Q: The target is a DinB family protein from Stappiaceae: MNSYFYLMALNNAYANEKLLGAVCELSDEEFSAPRSGFFPSLKATLNHVLFVDRYYLDALYEEGVGKKVYDAEEISNPGELKSKQAKEDARLVAFCRDLTDKATLRQVATDRGDKGAIEERVDALLLHLFQHQVHHRGQAHAMLSSTRVKPPQLDEFFLEFERDPVAEKHLKTAGMTGWQPK

The starting binder is a nanobody: DVQLVESGGGLVQPGGSLRLSCAASGRTDSYADYGWFRQAPGKAREFVVAINWNGVTRDAVSLEGRFTISRDNAKNTVYLQINSLRPEDTAVYYCASNELGSLLSIIRGKPDAYWGQGTLVTVSS

Co-folded model of the target and the binder:
């Protein structure tokens, strides 16, 4: 079971590297420009992803920062956002790499503000975080279609047939060259 | 079953230092969280310091950083270093651990699984 969380973390890092690589071709003004979507811009969408990742990774690591992760300023430069996102993606990969089956059943506390600290299972938080990432990454990918930059293909990770070279890099770094499901 | 056995307590002068140990027999993995608690005569047991499986530590703010927790996973042992000892630090010191609970449950004084029998620290001139 923990091997699937590790693979999902590697996929997440791959997908963010591909998407944010494309987003980095935009100027700061294009990144911030108003666009149709749930959030008003690529900047707003991708900052939301980063800050929610920080919030849940803080809880998973039990670092005790809680909602104060949101006190940081929104990032206006896509290169800086890419760098900060890659840092958090690496933290998620590291957390999942060492995750045992028993540890997935552990509880950690999330800071729910006025509702106080809520005990939540590690496996539920990881599933929620992966869903949250895919959901908003899809919104940003669609927004990118309204720009001069072509949205990249993000699909080619889990299947060996025509696997993306960036995906193979992530798998190789993890010691999983040529990986396929058991 | 996991059993926790504290040691290293004793009589010490104010301003001294003491290192307590908590041996965790029957522990077969390194994912457990640990906490130190103390109970002074006539008072409720109180949280002192905790460490999670990943090495993150939390201490009681009122203790002014004089209490440091560390762990040696190879020995299944947790340590409490107490510096600048004061007479009010006189207490029975307890080690506690979780099975599946959070670090927060320890901080709140509600570890979900195991308590040691305690070791007495007396600070007196």
């Amino acid at each position: 079971m923990n091997s699937y969380f590790y693979l999902m973390a590697l996929n997440n890092a791959y997908a963010n590297e591909k998407l944010l690589g494309a987003v980095c071709e935009l100027s700061d003004e294009e990144f911030s420009a108003p666009r149709s979507g749930f959030f008003p811009s690529l900047k707003a969408t991708l900052n939301h992803v980063l800050f929610v990742d920080r919030y849940y990774l803080d809880a998973l690591y039990e670092e005790g920062v809680g909602k104060k992760v949101y006190d940081a300023e929104e990032i206006s430069n896509p290169g800086e956002l890419k760098s900060k996102q890659a840092k958090e993606d690496a933290r998620l990969v590291a957390f999942c790499r060492d995750l045992t089956d028993k540890a997935t059943l552990r509880q950690v506390a999330t800071d729910r503000g006025d509702k106080g600290a809520i005990e939540e299972r590690v496996d539920a938080l990881l599933l929620h975080l992966f869903q949250h990432q895919v959901h908003h990454r899809g919104q940003a990918h669609a927004m990118l279609s309204s720009t001069r930059v072509k949205p990249p293909q993000l699909d080619e990770f889990f299947l060996e047939f025509e696997r993306d070279p960036v995906a193979e890099k992530h798998l190789k770094t993890a010691g999983m060259t040529g990986w396929q499901p058991k | 079953d996991v059993q926790l056995v504290e040691s290293g307590g004793g009589l010490v002068q104010p301003g001294g230092s003491l290192r307590l140990s908590c041996a965790a027999s029957g522990r077969t993995d390194s994912y457990a969280d640990y906490g130190w608690f103390r109970q002074a005569p006539g008072k409720a047991r109180e949280f002192v310091v905790a460490i999670n499986w990943n090495g993150v530590t939390r201490d009681a703010v009122s203790l002014e950083g004089r209490f440091t927790i560390s762990r040696d996973n190879a020995k299944n042992t947790v340590y409490l270093q107490i510096n600048s000892l004061r007479p009010e630090d006189t207490a029975v010191y307890y080690c506690a651990s979780n099975e599946l609970g959070s670090l927060l449950s320890i901080i709140r004084g509600k570890p979900d699984a195991y308590w040691g029998q305690g070791t007495l620290v007396t600070v007196s001139s």

Where do they meet?

A: The target offers a hydrophobic patch around helix residues Tyr61 and Phe95, an acidic loop carrying Glu62 and Glu63, basic Lys102 and Arg106, and strands bearing Gln107, Val108, Ala109 and Glu119. All three nanobody binding loops, CDR1 to CDR3, take part. Numbering is sequential along each chain. The structures and binding effects are computed, not measured, and may be mistaken.

Q: What does p.Arg58Leu do in the binder's CDR2?

A: It is predicted to weaken binding. Arg58 hydrogen-bonds to the backbone of target Glu62 and Glu63 and rests against Glu63. Leucine's side chain cannot make those bonds, a plausible cost, though the mutant's placement is uncertain.

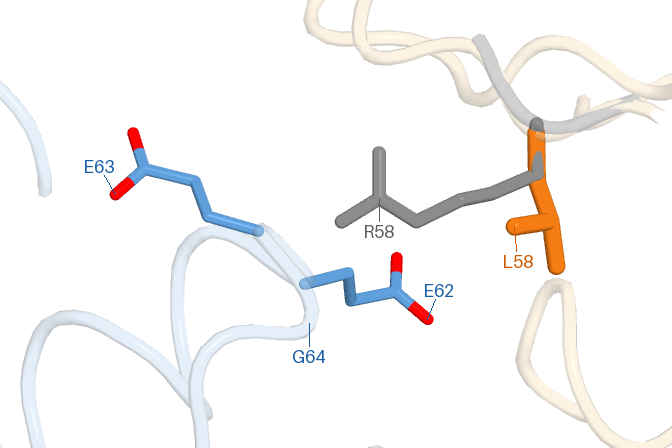
The p.Arg58Leu mutant on the earlier pose, with the old side chain gray, the new one orange, and target Glu62, Glu63 and Gly64 blue. Here and below, any dashes link polar atoms that lie close in one sampled model; the text follows the consensus of the predictions, so the two can differ.

Q: And p.Leu104Pro in CDR3?

A: The modelled interaction gets much weaker. Binder Leu104 lies against target Ala109. Proline restricts the backbone and lacks an amide hydrogen, so it may distort the loop, but no reliable complex emerges to confirm that.

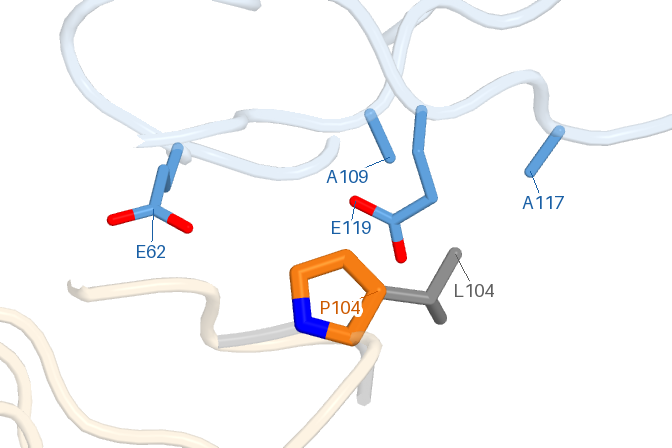
The p.Leu104Pro mutant on the earlier pose, with target Ala109, Ala117 and Glu119.

Q: What about p.Asn52His in CDR2 together with p.Leu104Ile?

A: Predicted binding weakens sharply, leaving no dependable pose. Binder Asn52 hydrogen-bonds to target Glu62 and the Tyr61 backbone, which a larger histidine might not manage. Isoleucine could also fit differently against target Ala109, so neither substitution can be singled out.

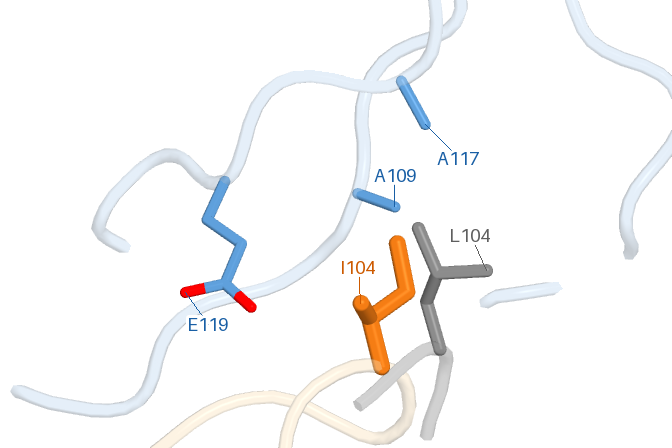
The p.Leu104Ile substitution with target Ala109, Ala117 and Glu119.

Q: How does p.Asp33Trp in CDR1 fare?

A: It is predicted to weaken binding greatly. Binder Asp33 forms a salt bridge with target Arg106 while sitting near the like-charged Glu62. A bulky, neutral ring probably suits this charged spot poorly, although the mutant cannot be placed with confidence.

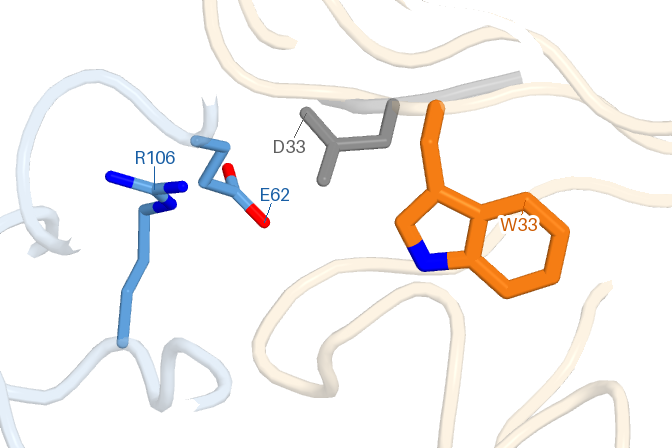
The p.Asp33Trp substitution with target Glu62 and Arg106.

Q: What happens with p.Ser102Arg in CDR3?

A: The modelled interaction becomes far weaker. Binder Ser102 sits against target Val108 and hydrogen-bonds to Glu119. Arginine could in principle pair with that glutamate, but no convincing arrangement appears, perhaps because it is too long for the space.

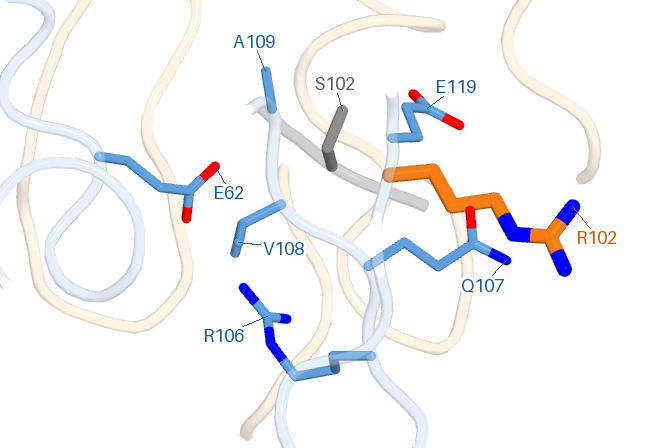
The p.Ser102Arg substitution with target Val108, Ala109 and Glu119.

Q: Suppose CDR3 takes both p.Gly101Glu and p.Arg108Ser?

A: That pair is predicted to weaken binding. Binder Gly101 only grazes target Arg106 and Gln107, whereas Glu101 makes a backbone hydrogen bond to Arg106. Binder Arg108 brushes target Ala117, and serine there has no lasting contact. These small changes do not explain the decline.

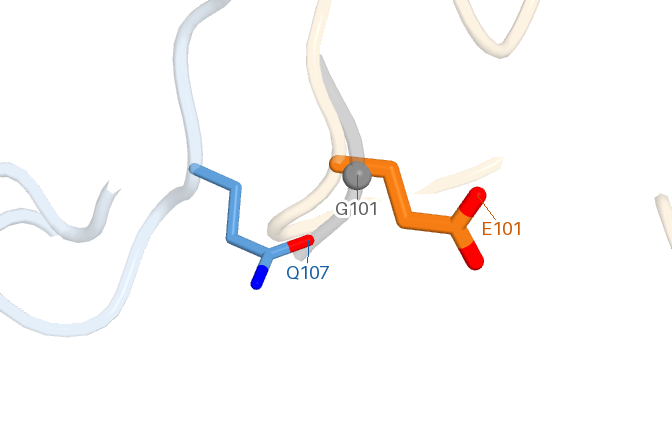
The p.Gly101Glu substitution with target Gln107.

Q: And p.Asp33Arg with p.Asn52Glu?

A: Modelled binding gets much weaker, and the pose is unreliable. Arginine gives up the salt bridge to target Arg106, though it might complement Glu62. Glutamate at binder position 52 puts negative charge where asparagine bonds to that same Glu62. Either substitution could be responsible.

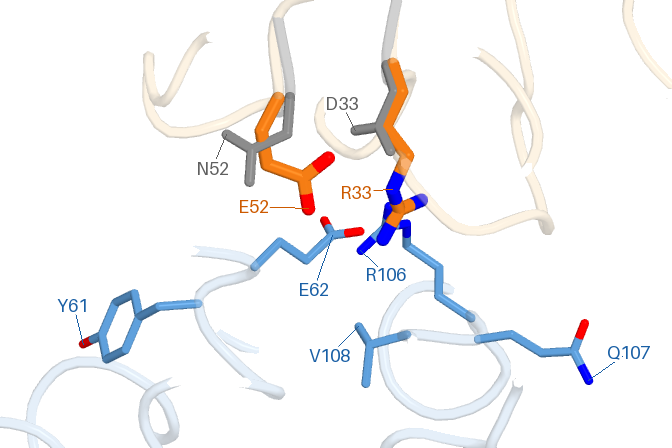
The p.Asp33Arg and p.Asn52Glu mutant on the earlier pose, with target Tyr61, Glu62 and Arg106.

Q: What comes of p.Glu99Gln plus p.Leu100Asn in CDR3?

A: They are predicted to weaken binding severely. Binder Glu99 forms a salt bridge with target Lys102. Binder Leu100 nestles against target Lys102, Leu105 and Arg106 and pairs backbones with Gln107. Removing charge and hydrophobic surface together may loosen this stretch, but the new contacts are uncertain.

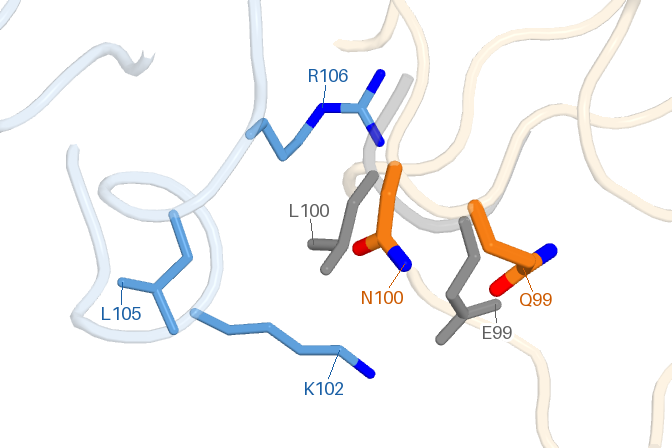
The p.Glu99Gln and p.Leu100Asn substitutions with target Lys102, Leu105 and Arg106.

Q: How about p.Leu104Thr?

A: The modelled interaction is essentially unchanged, so the starting design remains the running best. Threonine touches target Ala109 as leucine does, suggesting that a smaller, more polar residue suffices. Binder Tyr31 gains a hydrogen bond to the backbone of target Asp98, while binder Leu100 loses contact with target Lys102.

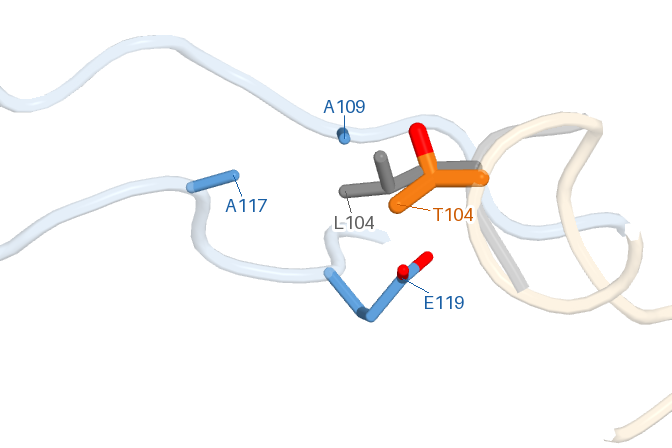
The p.Leu104Thr substitution with target Ala109, Ala117 and Glu119.

Q: What if p.Arg58Gln accompanies p.Leu104Arg?

A: Predicted binding is much weaker, with no trustworthy placement. Glutamine may fall short of the target's Glu62 and Glu63 backbone, and a long, charged arginine may sit badly against Ala109. Their effects cannot be separated.

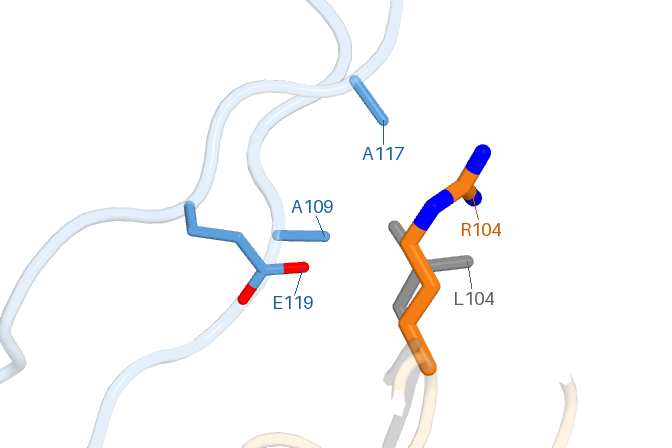
The p.Leu104Arg substitution with target Ala109, Ala117 and Glu119.

Q: And p.Thr28Val with p.Asp33Ala, both in CDR1?

A: The modelled interaction weakens greatly. Binder Thr28 has no consistent target contact, and alanine at position 33 can pair with neither target Arg106 nor Glu62. That makes alanine the likelier cause, though the substitutions come together and the pose is doubtful.

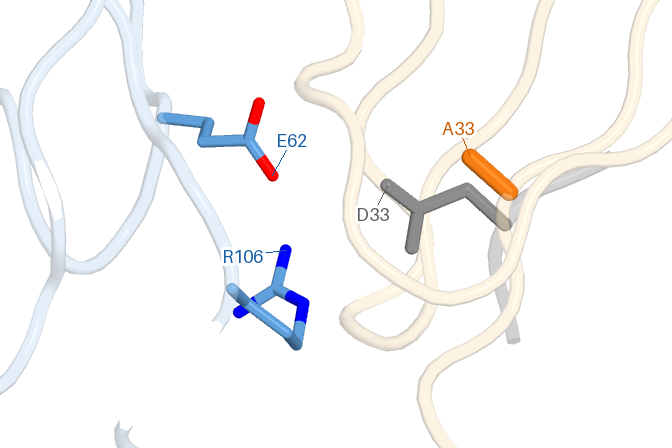
The p.Asp33Ala substitution with target Glu62 and Arg106.

Q: What about p.Ser30Arg in CDR1 with p.Asn54Leu in CDR2?

A: This mutant is predicted to strengthen binding and becomes the running best. Binder Asn54 rests on target Tyr61, while leucine reaches both Tyr61 and Phe95, plausibly a better match for their aromatic rings. Binder Arg30 skims target Thr100, where serine has no stable contact. Neither substitution can take sole credit.

Elsewhere, binder Asp29 and Trp53 gain contact with target Lys102 and Ala103, respectively. Binder Arg58 loses its bond to the target's Glu63 backbone, and binder Leu100 parts from target Lys102.

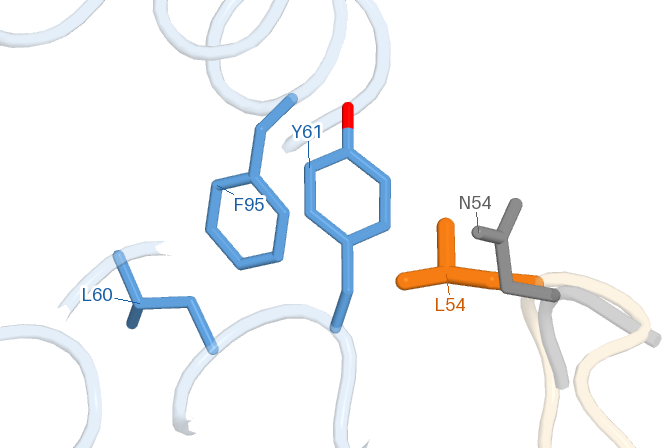
The p.Asn54Leu substitution with target Leu60, Tyr61 and Phe95.

Q: On that background, what do p.Asp33Glu and p.Gly101Leu do?

A: The modelled interaction gets far weaker. Binder Glu33 keeps the salt bridge to target Arg106 and now leans on it, still near like-charged Glu62. Leu101 keeps the backbone hydrogen bond that glycine makes to target Arg106 in the running best. Packing against target Lys102 shifts from binder Glu99 to Leu100. The contacts leave so large a loss unexplained.

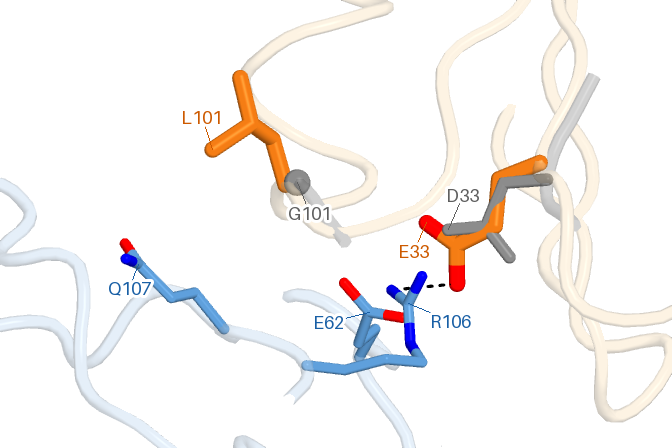
The p.Asp33Glu and p.Gly101Leu substitutions with target Glu62, Arg106 and Gln107.

Q: And p.Asp33Lys?

A: The modelled interaction gets stronger, and lysine joins the running best. It lies along target Glu62, forms a salt bridge with it and hydrogen-bonds to the Gln107 backbone. A likely repulsion thus becomes an attraction, while target Arg106 finds a new salt-bridge partner in binder Asp29. Satisfying both target charges may explain the gain.

Binder Tyr31 also gains a hydrogen bond to target Thr100 and contact with Lys102, which binder Asp29 leaves. Binder Trp53 loses its packing against target Phe95 and Arg106.

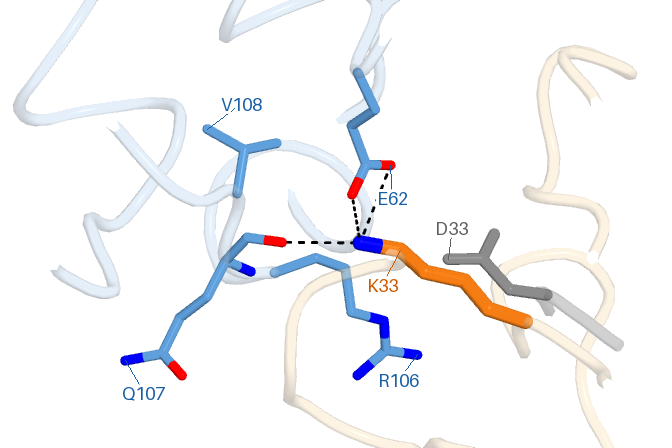
The p.Asp33Lys substitution with target Glu62, Arg106 and Gln107.

Q: What does p.Tyr31Leu do in CDR1?

A: It is predicted to strengthen binding and is carried forward. Binder Tyr31 hydrogen-bonds to target Thr100 and touches Thr100, Lys102, Ala103 and Arg106. Leucine gives up Thr100 and keeps the rest. It may fit better against alanine and the hydrocarbon stems of the basic residues, though no new contact accounts for the gain.

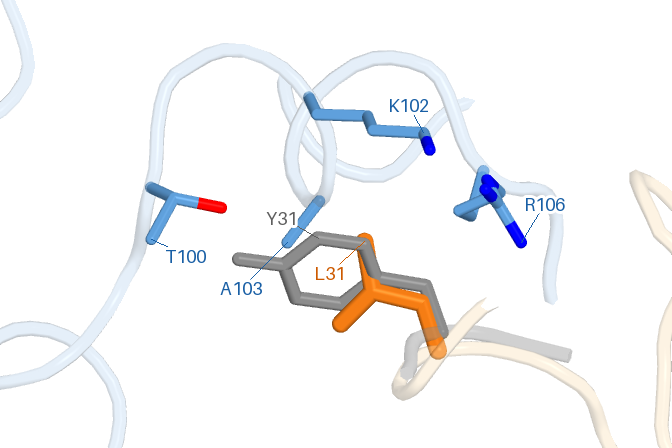
The p.Tyr31Leu substitution with target Thr100, Lys102, Ala103 and Arg106.

Q: How does p.Ser102Gly fare?

A: Predicted binding weakens drastically, and the pose becomes uncertain. In the running best, binder Ser102 fits against target Val108 and Ala109 and bonds to Glu119 through both backbone and side chain. Glycine removes the hydroxyl and may loosen the loop. Taken with the arginine mutant, this suggests a need for a small hydrogen-bonding side chain.

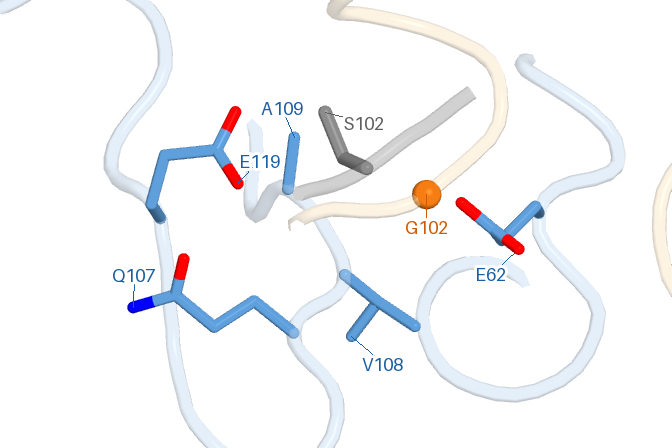
The p.Ser102Gly mutant on the earlier pose, with target Val108, Ala109 and Glu119.

Q: And p.Leu100Val?

A: Modelled binding holds about level, so the running best keeps leucine. Valine preserves the backbone pairing with target Gln107 and adds packing against it. The main chain may matter more here than the exact hydrophobic side chain.

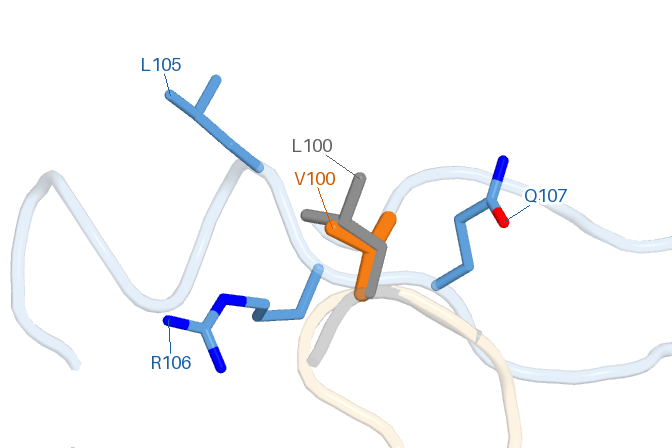
The p.Leu100Val substitution with target Leu105, Arg106 and Gln107.

Q: Which design is best overall?

A: The one carrying p.Ser30Arg, p.Tyr31Leu, p.Asp33Lys and p.Asn54Leu. Its interface is confidently modelled, and its predicted binding is far stronger than the starting design's.

Its sequence is: DVQLVESGGGLVQPGGSLRLSCAASGRTDRLAKYGWFRQAPGKAREFVVAINWLGVTRDAVSLEGRFTISRDNAKNTVYLQINSLRPEDTAVYYCASNELGSLLSIIRGKPDAYWGQGTLVTVSS

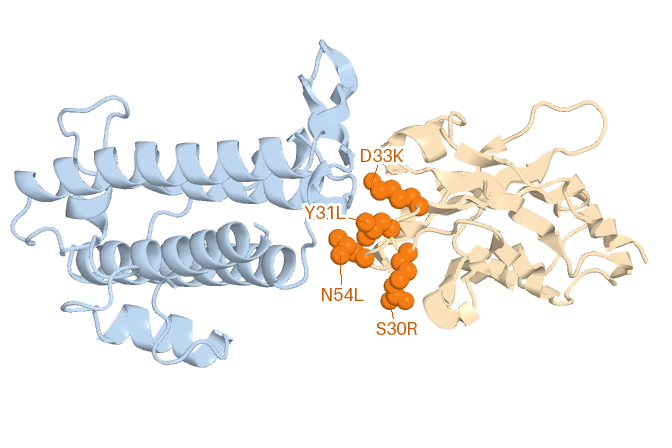
The final complex, with the target pale blue, the binder pale orange, and side chains that differ from the start as orange spheres.

Q: What does this target want from a binder?

A: The predictions favor a partner for each of two opposite charges: binder Lys33 for target Glu62, and binder Asp29 for target Arg106. They favor hydrophobic side chains nearby, with binder Leu31 against target Lys102, Ala103 and Arg106, and binder Trp53 against target Leu99 and Ala103. Binder Leu54 covers target Tyr61 and Phe95, although its benefit is seen only alongside Arg30.

The favored design also holds the target's acidic loop through hydrogen bonding from binder Asn52 and packing from Val56, Arg58 and Leu103. Along the strands, binder Leu100 pairs backbones with target Gln107, and the binder's small, polar Ser102 bonds to target Glu119.

In the binder, valine at 100 and threonine at 104 appear tolerated. The predictions argue against tryptophan at 33, leucine at 58, arginine or glycine at 102, and proline at 104. Replacing Asn52 or Gly101 also looks risky, though that evidence comes only from paired substitutions.